User: The target is the sulfur carrier protein ThiS from Shewanella, and the binder is an antibody Fv. I number each chain sequentially from its first residue.
Target sequence: MITIEFNGSAENLDSNANLLQLIELKNLNPKSLALVLNDQVVPRSRWAQIECQQSDKIDIFSAVAGG
Starting binder, HC and LC: VH: QVQLVQSGAEVKKPGSSVKVSCKASGGKLIYFGISWVRQAPGQGLEWMGWIATVFGTTNYAQKFQGRVIITADESSNTAYMELNSLKSEDTAVYYCAKMNNFEEVFSPKPPEHGLDIWGQGTMVTVSS VL: DIVLTQTPLSLPVSLGDQASISCRSSQSALHSDGNTYFHWYLQKPGQSPKLLIYKVSNRASGVPDRFSGSGSGTDFTLKISRVEAEDLGVYFCSQLSSSGSITFGAGTKLELK

Modelled complex:
């Protein structure tokens, strides 16, 4: 069990959860999102390869602002 | 507080290109968008385009489509506007301005705020 | 294409006067999400524009309450209840379209008589 900062709020995760699993846990559509890990953009193709770490800062943004 | 500092004035010949930089401080460029607006001497404001920096996607005004290129460099925290095939009518002050268009997914909003922070402007003079 | 028509183009005032600036859009500014992305900026001589009012009636940070915005649909108004010297300059209205394009009005110069 690790604790991350997800969109400004503390969240608990399994210690082996990757970024894609986090997106899926939040019931989000990965196709319309950008992910920033510790102030760096991580492309969608790498989300399944990067495990969340204790105290990671993760911010998720949506491309659908145009409505 | 975010601040935007632009590159210095430029004098250009017709047919050439100009690339104006806009360096952000007090915040990471990936957390907001940048719009480019120009103002010819004694004239009003003319929107040129914006970049959604976290996505790298752009939206250009139809008048400038094909001549303007807006980019952002995450590592230098700097946005750029390049205008090609310059004409005397392109003589203007060019501004970059911050957009609060990119909200976190739990607070998704369309671009609802105006241009809240502006650079100091860059004078570009196009003359023979 | 959206066209914003500001009236008047020049507004001479005395300090302490009430001032009213109109902006008319060629298309409704009501977005499908129910918001209206219509804004006002002030450009003082020799300065960059500054945001005054966003989304019709919301004052930006540090903007005095003598500034107020109102309107809906295609017709919008900026009012200054008592003009002060620091309010002089050019006022621009602006609209964000559903396609993400930004349009500005031609500006209204608020100046002393």
């Amino acid at each position: 069990m690790i604790t991350i900062e997800f969109n400004g709020s503390a969240e608990n995760l399994d210690s082996n959860a990757n970024l894609l699993q986090l997106i899926e846990l939040k019931n989000l559509n990965p196709k319309s999102l950008a992910l920033v890990l510790n102030d760096q953009v991580v492309p969608r193709s790498r989300w399944a390869q990067i495990e969340c770490q204790q105290s990671d800062k993760i911010d998720i943004f949506s491309a659908v602002a145009g409505g | 507080q975010v601040q935007l500092v632009q590159s210095g004035a430029e004098v250009k010949k017709p047919g050439s290109s100009v690339k104006v930089s806009c360096k952000a401080s007090g915040g990471k460029l990936i957390y907001f968008g940048i719009s480019w607006v120009r103002q010819a001497p004694g004239q009003g404001l003319e929107w040129m385009g914006w970049i959604a920096t976290v996505f790298g996607t752009t939206n250009y005004a139809q008048k400038f489509q094909g001549r303007v290129i807006i980019t952002a460099d995450e590592s230098s925290n700097t946005a750029y506007m390049e205008l090609n095939s310059l004409k005397s009518e392109d003589t203007a002050v060019y501004y970059c301005a911050k957009m609060n268009n990119f909200e976190e997914v739990f607070s998704p909003k369309p671009p609802e705020h105006g241009l809240d922070i502006w650079g100091q402007g860059t004078m570009v003079t196009v003359s023979s | 294409d959206i066209v914003l028509t500001q009236t008047p183009l020049s507004l001479p005032v005395s300090l302490g006067d009430q001032a009213s600036i109109s902006c008319r859009s060629s298309q409704s500014a009501l977005h499908s999400d129910g918001n209206t992305y219509f804004h006002w900026y002030l450009q003082k001589p020799g300065q960059s524009p500054k945001l005054l009012i966003y989304k019709v009636s919301n004052r930006a940070s540090g903007v005095p309450d003598r500034f107020s915005g109102s309107g809906s649909g295609t017709d919008f108004t900026l009012k200054i209840s008592r003009v002060e010297a620091e309010d002089l300059g050019v006022y621009f209205c602006s609209q964000l379209s559903s396609s993400g394009s930004i349009t500005f009005g031609a500006g209204t110069k608020l100046e002393l008589k």
Structures and binding outcomes alike are computed from modelled complexes of the two, not measured. The first variant carries HC F102I and HC P110W, both in CDR-H3. What do the old residues touch, and how does it fare?

Reply: The model of the starting design has no dependable placement on the target, so neither F102 nor P110 has a contact worth reading. The pair is predicted to be neutral, and the starting design remains the best design so far. I102 finds no lasting partner, while W110 only grazes target G66. A bulky aromatic with so little to lean on would plausibly add little.

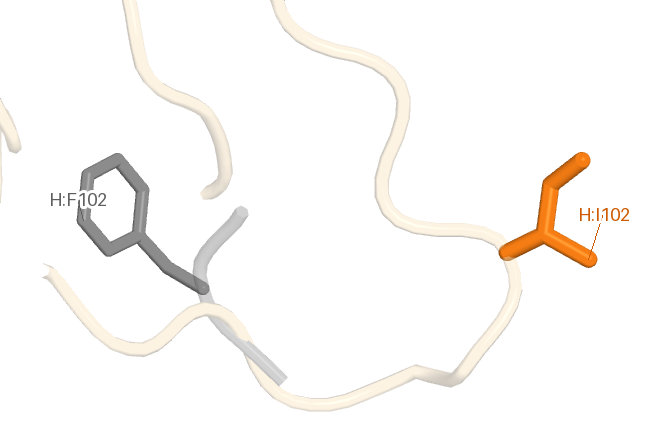
HC F102I, with the old side chain in gray and the new one in orange; no target residue, which would be blue, is close enough to be drawn. Each close-up shows one of several predicted models, with close polar atoms joined by dashes; the discussion ignores those that don't recur across predictions.

User: Next is a variant with four edits: HC I30H in CDR-H1, HC E104F and HC F106V in CDR-H3, and LC S32N in CDR-L1.

Reply: The old residues again have no reliable contacts. Together the edits are predicted to be tolerated, with no real change in binding, so none is carried forward. The new model is no better settled than the old one. It offers no contacts that could tell us what H30, F104, V106 or N32 does.

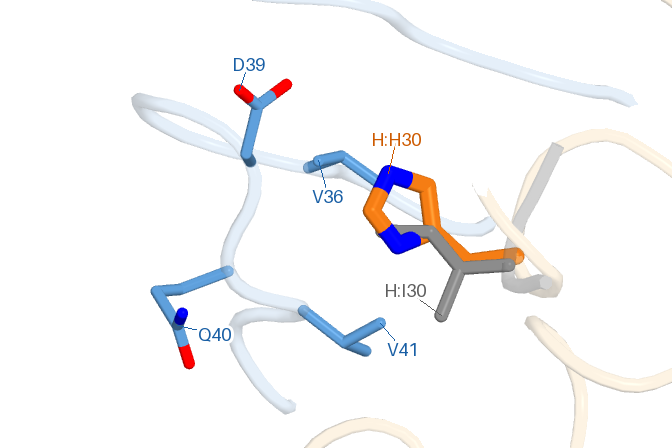
HC I30H, with target V36, D39, Q40 and V41 drawn.

User: What if HC I30 becomes serine instead, I30S, together with LC S98D in CDR-L3?

Reply: Neither I30 nor S98 has a trustworthy contact to lose. Even so, this variant is predicted to weaken binding, and the best design so far stands. The binder's placement is still unclear, so the contacts don't explain the drop. Serine gives up isoleucine's greasy surface and aspartate adds a negative charge, but nothing here separates the two.

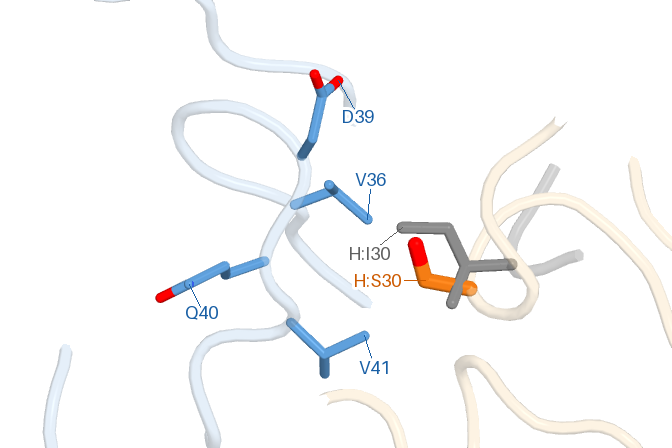
HC I30S, with target V36, D39, Q40 and V41 drawn.

User: Then four HC edits: Y31P in CDR-H1, and N101D, F102W and F106P in CDR-H3.

Reply: All four positions start without a readable contact. The combination is predicted to be deleterious, and it is set aside. No dependable interface appears in its place. Two of the edits bring in proline, which restricts the backbone, so stiffer loops are a possible cause, though not one the model can confirm.

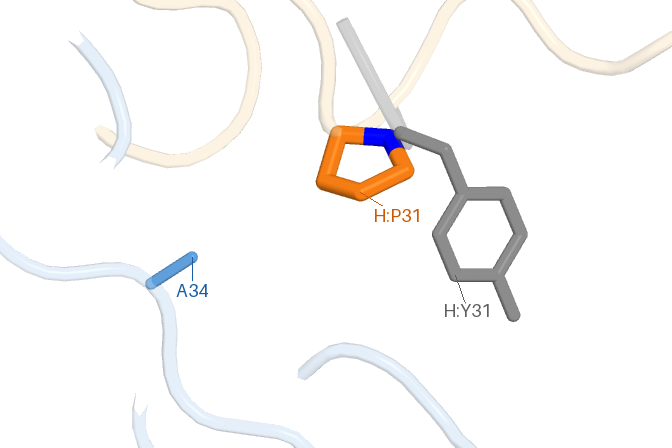
HC Y31P, with target A34 drawn.

User: Now HC K28L in CDR-H1 with HC P110N in CDR-H3. That swaps a positive charge for a greasy side chain, and a proline for a polar one.

Reply: K28 and P110 also begin with no reliable contacts. This time the modelled interface improves, and both edits are carried forward. The binder now settles into a confident position, where L28 packs against target D39. N110 has no steady partner. Leucine can pack through its hydrocarbon surface, which may help, but the two edits arrive together and neither can claim the gain.

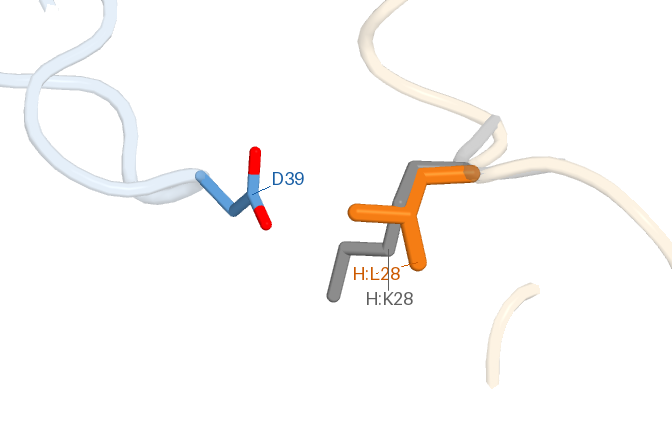
HC K28L, with target D39 drawn.

User: With a settled model, we can ask what is at stake. The next variant has HC I30R in CDR-H1, HC F55P in CDR-H2, HC N101L in CDR-H3 and LC S98Y in CDR-L3.

Reply: I30 packs on target V36 and D39. F55 covers a broad greasy patch of L33, A34, F61, S62 and A63. N101 forms a backbone-to-backbone hydrogen bond with V64, and LC S98 just reaches G66. The variant is predicted to weaken binding severely, so the best design so far is unchanged. The confident placement disappears, and all those contacts go with it. Trading isoleucine for a charge and phenylalanine for a small ring probably strips away greasy contact, but the blame can't be divided among the four.

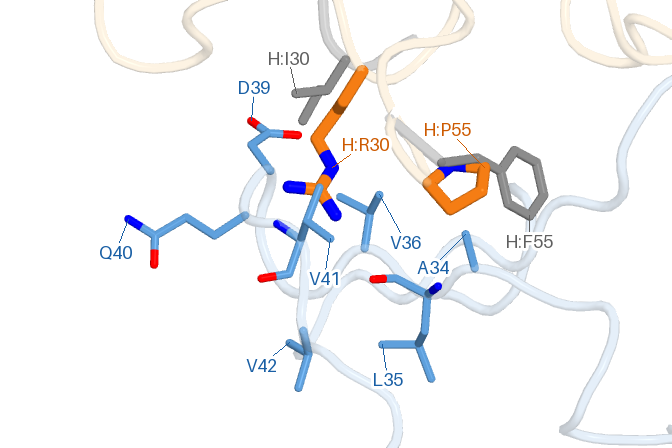
HC F55P and HC I30R, with target A34, L35, V36, D39, Q40, V41 and V42 drawn.

User: Two neighbouring glutamates in CDR-H3 come next: HC E103V and HC E104R. What are they doing beforehand?

Reply: E103 holds target S62 through a backbone-to-backbone hydrogen bond. E104 packs on F61 but sits close to D59, which is also negative. The pair is predicted to strengthen binding by a wide margin, and both edits are carried forward. V103 keeps the backbone bond and also packs on V64. R104 packs on N7 and F61 and forms a salt bridge with D59. Replacing repulsion with attraction is the likeliest reason, although V103 may contribute. Away from the edits, HC E74 in the framework gains a hydrogen bond to the backbone of target V41.

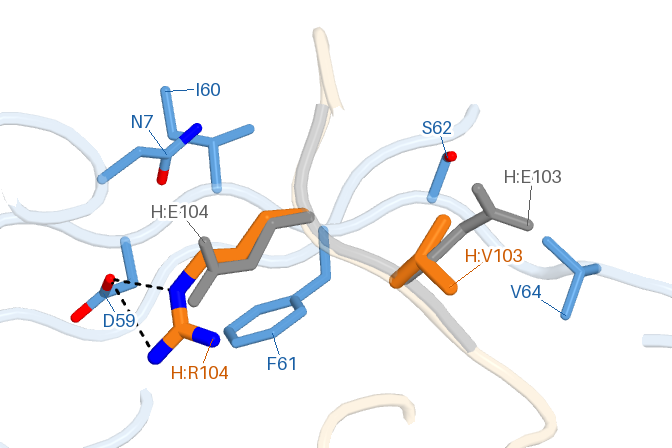
HC E104R and HC E103V, with target N7, D59, I60, F61, S62 and V64 drawn.

User: Next are HC F32Y in CDR-H1 and HC T57K in CDR-H2. Do these residues matter if they touch nothing?

Reply: Neither F32 nor T57 has a steady contact with the target. Yet the modelled interface deteriorates sharply, and the edits are dropped. Y32 still touches nothing, and K57 merely brushes G66 and G67. The losses are elsewhere: HC W50 leaves G67, HC F55 leaves L33, and E74 loses its bond to V41. The effect looks indirect, and the contacts don't show which edit starts it.

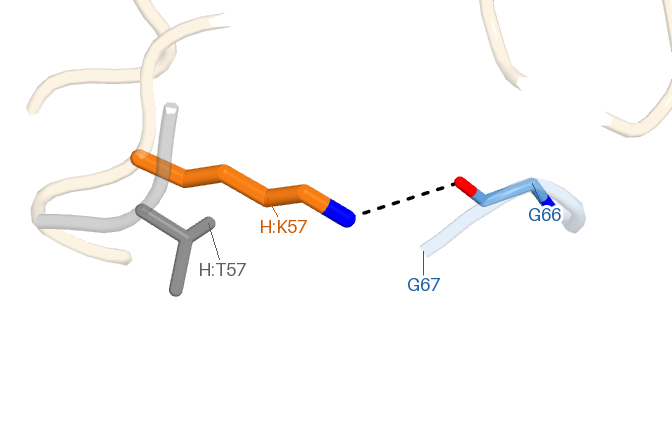
HC T57K, with target G66 and G67 drawn.

User: A broader variant then: HC L28H in CDR-H1, HC V54Y in CDR-H2, HC V103T in CDR-H3 and LC G100N in CDR-L3.

Reply: L28 packs on target D39, V54 on A34 and F61, and V103 on V64 while holding S62 by its backbone. LC G100 grazes G66. As a set, the edits are predicted to be highly damaging, so the best design so far is kept. Some contacts actually look richer: Y54 packs on A34 and V41 and bonds to the backbones of L35 and V42, N100 bonds to the backbone of G66, and T103 keeps both of V103's contacts. But H28 loses D39, and HC I30 and Y31 let go of it too. Weaker packing by CDR-H1 is a plausible cause, not an isolated one.

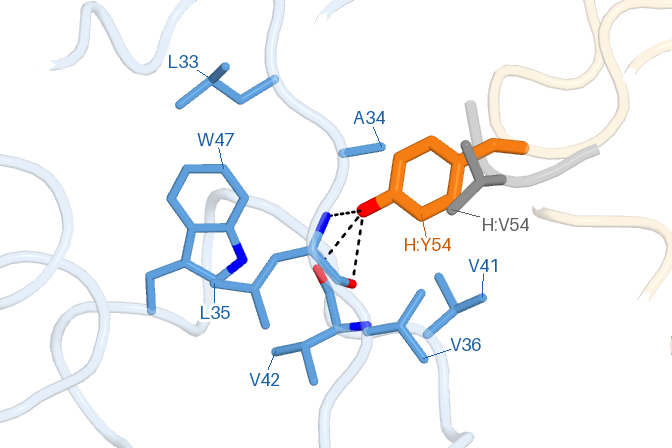
HC V54Y, with target L33, A34, L35, V36, V41, V42 and W47 drawn.

User: Does R104 need its full charge? This variant has HC R104Q and HC F102L in CDR-H3, plus LC Y37V in CDR-L1 and LC G100D in CDR-L3.

Reply: R104 packs on target N7 and F61 and pairs with D59. F102 packs on F61, LC Y37 on A65, and LC G100 barely meets G66. The group is predicted to be neutral, and nothing is carried forward. Q104 keeps the packing and replaces the salt bridge with a hydrogen bond to D59. L102 still packs on F61, V37 loses A65, and D100 bonds to the backbones of G66 and G67. An uncharged polar side chain may therefore be enough at 104, unless another edit is compensating.

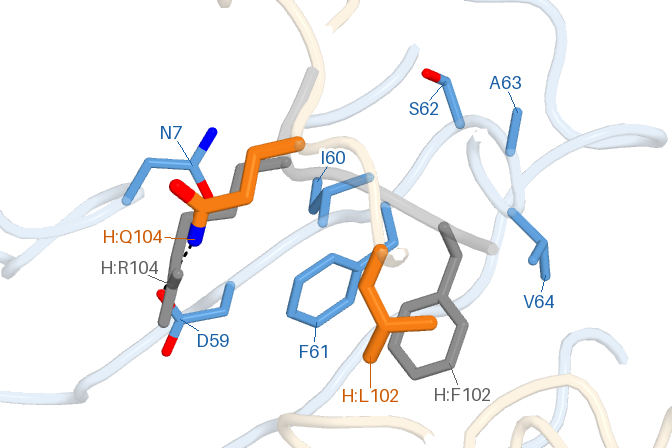
HC R104Q and HC F102L, with target N7, D59, I60, F61, S62, A63 and V64 drawn.

User: Then take the polarity away: HC R104L, joined by HC V103I.

Reply: The old contacts are the same ones: R104 with target N7, F61 and D59, V103 with S62 and V64. Here the prediction is a large loss of binding, and the best design so far holds. I103 keeps both of V103's contacts. L104 still packs on N7 and F61 but has nothing to offer D59. Leaving that negative charge without a polar partner is the likely fault. Nearby contacts fade as well, including E74's bond to V41.

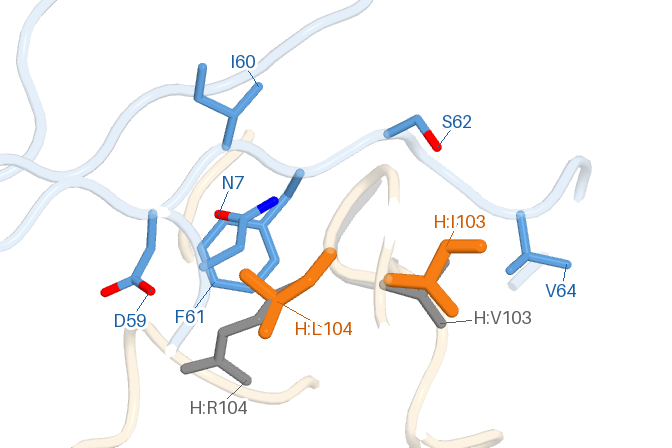
HC R104L and HC V103I, with target N7, D59, I60, F61, S62 and V64 drawn.

User: Now four edits at the margins: HC K109G and HC G114K in CDR-H3, LC G100S and LC S101T in CDR-L3.

Reply: Only LC G100 touches the target at all, and that is a light brush with G66. The set is predicted to be advantageous, and all four edits are carried forward. The contacts don't explain why. G109 lightly meets A65, while K114, S100 and T101 have no steady partner. Elsewhere, HC W50 loses G67, HC N101 loses its backbone bond to V64, and LC H31 loses A65.

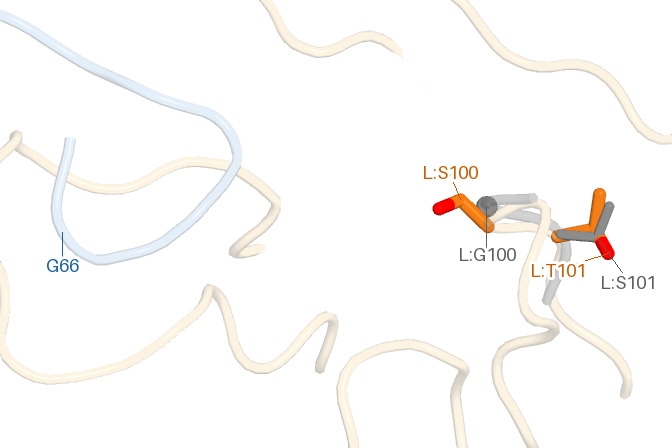
LC G100S and LC S101T, with target G66 drawn.

User: Back to the centre, with HC I30L/Y31F in CDR-H1, HC F55N in CDR-H2 and HC F106L in CDR-H3.

Reply: I30 packs on target V36, D39 and V41. Y31 packs on V36, D59 and F61 and hydrogen-bonds to D39. F55 covers L33, A34, F61 and S62, and F106 packs on F6, K26 and L28. The variant is predicted to be strongly deleterious and goes no further. The binder shifts on the target. L30 now packs only on A34, F31 has no hydroxyl to bond D39, and N55 just skims K31 and S32. L106 keeps all its contacts. Putting a small polar side chain where F55 covers a greasy patch may be costly, but the edits aren't separated.

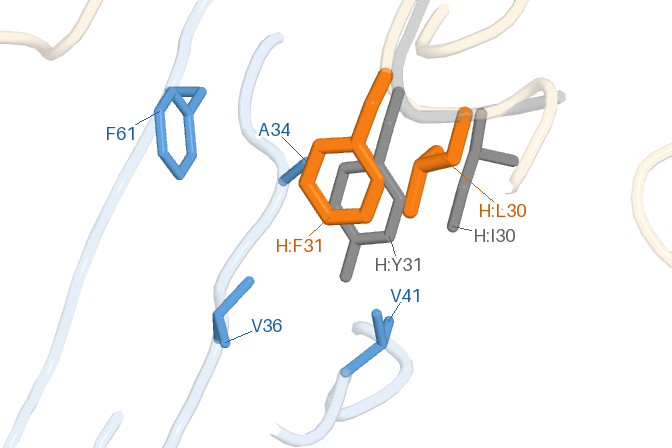
HC Y31F and HC I30L, with target A34, V36, V41 and F61 drawn.

User: What about larger or more polar aromatics: HC V54W in CDR-H2 with HC F102Y in CDR-H3?

Reply: V54 packs on target A34 and F61, and F102 on F61. Binding is predicted to weaken greatly, so both old residues stay. The model no longer places the binder with confidence, leaving no new contacts to compare. Tryptophan is much larger than valine and may not fit at 54, though F102Y could share the blame.

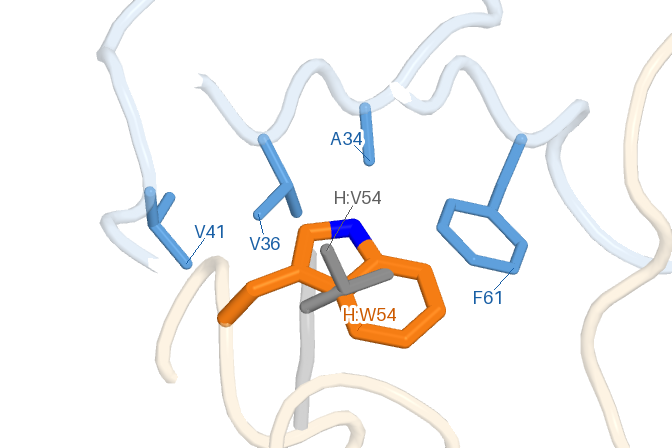
HC V54W, with target A34, V36, V41 and F61 drawn.

User: The next variant has HC Y31Q in CDR-H1, HC V54R in CDR-H2, and HC V105Y and HC G109E in CDR-H3. What does V105 do?

Reply: V105 packs on target L28, I60 and F61, and its backbone hydrogen-bonds to N7 and to the backbone of I60. Y31 and V54 hold the contacts already described, and G109 lightly touches A65. The edits are predicted to be severely damaging, and none is kept. Confidence in the placement vanishes. Several greasy contacts are replaced by polar or bulkier side chains at once, which probably matters more than any single swap we could name.

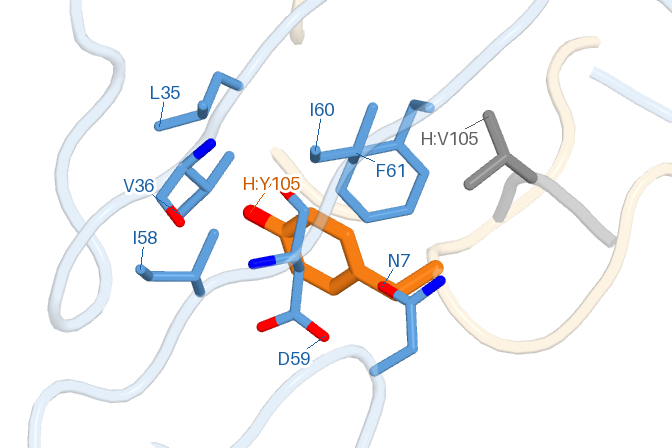
HC V105Y, with target N7, L35, V36, I58, D59, I60 and F61 drawn.

User: Two edits now return in a new pairing: HC T57K and HC F106L.

Reply: T57 has no steady contact, and F106 packs on target F6, K26 and L28. Together they are predicted to be tolerated, with binding about level, so the best design so far doesn't change. K57 hydrogen-bonds to the backbone of G67, and L106 packs on the same three residues as F106. Leucine seems greasy enough for this spot. The result also suggests that neither edit is harmful in itself, at least in this background.

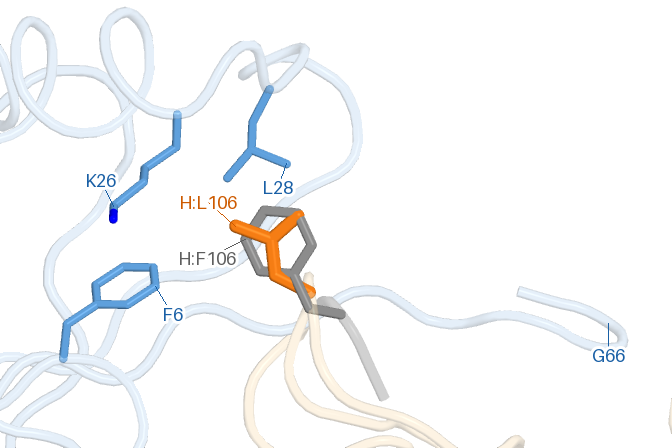
HC F106L, with target F6, K26, L28 and G66 drawn.

User: And HC F55Y in CDR-H2 with HC V103T in CDR-H3? Tyrosine keeps the ring and adds a hydroxyl.

Reply: F55 packs on target L33, A34, F61 and S62, while V103 holds S62 backbone to backbone. The pair is predicted to weaken binding, and neither edit is adopted. Y55 packs on L33, A34, S62 and A63 and gains hydrogen bonds to the backbones of F61, S62 and A63. T103, however, only grazes F61 and S62, without the backbone bond. That loss may outweigh the new bonds, but the two edits are not tested apart.

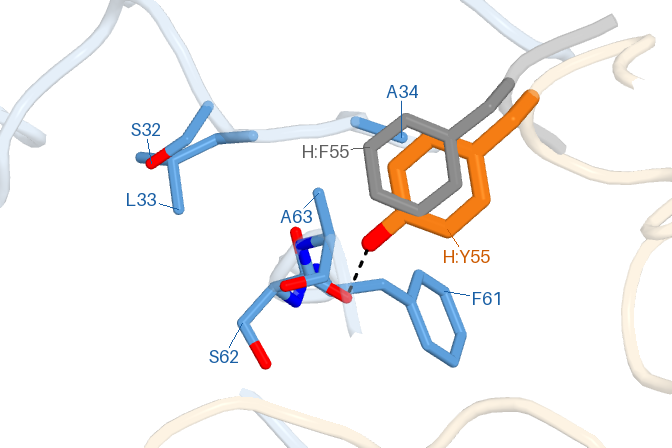
HC F55Y, with target S32, L33, A34, F61, S62 and A63 drawn.

User: Which design is the overall best?

Reply: It is the one carrying HC K28L/E103V/E104R/K109G/P110N/G114K and LC G100S/S101T, predicted to bind far better than the starting design.
Final binder, HC and LC: VH: QVQLVQSGAEVKKPGSSVKVSCKASGGLLIYFGISWVRQAPGQGLEWMGWIATVFGTTNYAQKFQGRVIITADESSNTAYMELNSLKSEDTAVYYCAKMNNFVRVFSPGNPEHKLDIWGQGTMVTVSS VL: DIVLTQTPLSLPVSLGDQASISCRSSQSALHSDGNTYFHWYLQKPGQSPKLLIYKVSNRASGVPDRFSGSGSGTDFTLKISRVEAEDLGVYFCSQLSSSSTITFGAGTKLELK

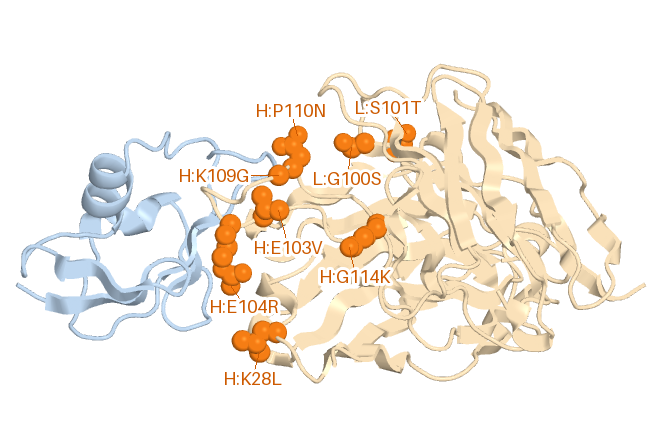
The whole final complex, with the target in pale blue, the binder in pale orange, and the side chains that differ from the start as orange spheres.

User: So what does this target want from a binder?

Reply: The predictions favor a heavy chain that does nearly all the work, with greasy side chains around target F61 and a few well-placed polar ones at the edge.

In CDR-H1, they favor L28 and I30 packing near target D39, and Y31, which combines packing on V36 and F61 with a hydrogen bond to D39. Every replacement at 31 falls in a losing variant, always in company. In CDR-H2, they favor a compact greasy residue at 54, since tyrosine, tryptophan and arginine all appear in heavy losses, and phenylalanine at 55, where proline, asparagine and tyrosine all appear in losing variants.

In CDR-H3, the clearest lesson is at 104: a side chain that can pair with target D59. Arginine does so by charge and glutamine appears to suffice, while glutamate brings like charge and leucine brings no partner. Residues 103 and 105 matter partly through their backbones, which bond to S62 and to N7 and I60. Position 106 wants a greasy side chain, and leucine can stand in for phenylalanine. At 102, leucine is tolerated in a group, while tyrosine appears in a large loss.

What to avoid is polar or oversized replacements in the greasy centre, and counting contacts as proof: some variants gain hydrogen bonds and still fare worse. Most edits were tried in groups, so apart from the charge at 104, these are leanings rather than rules.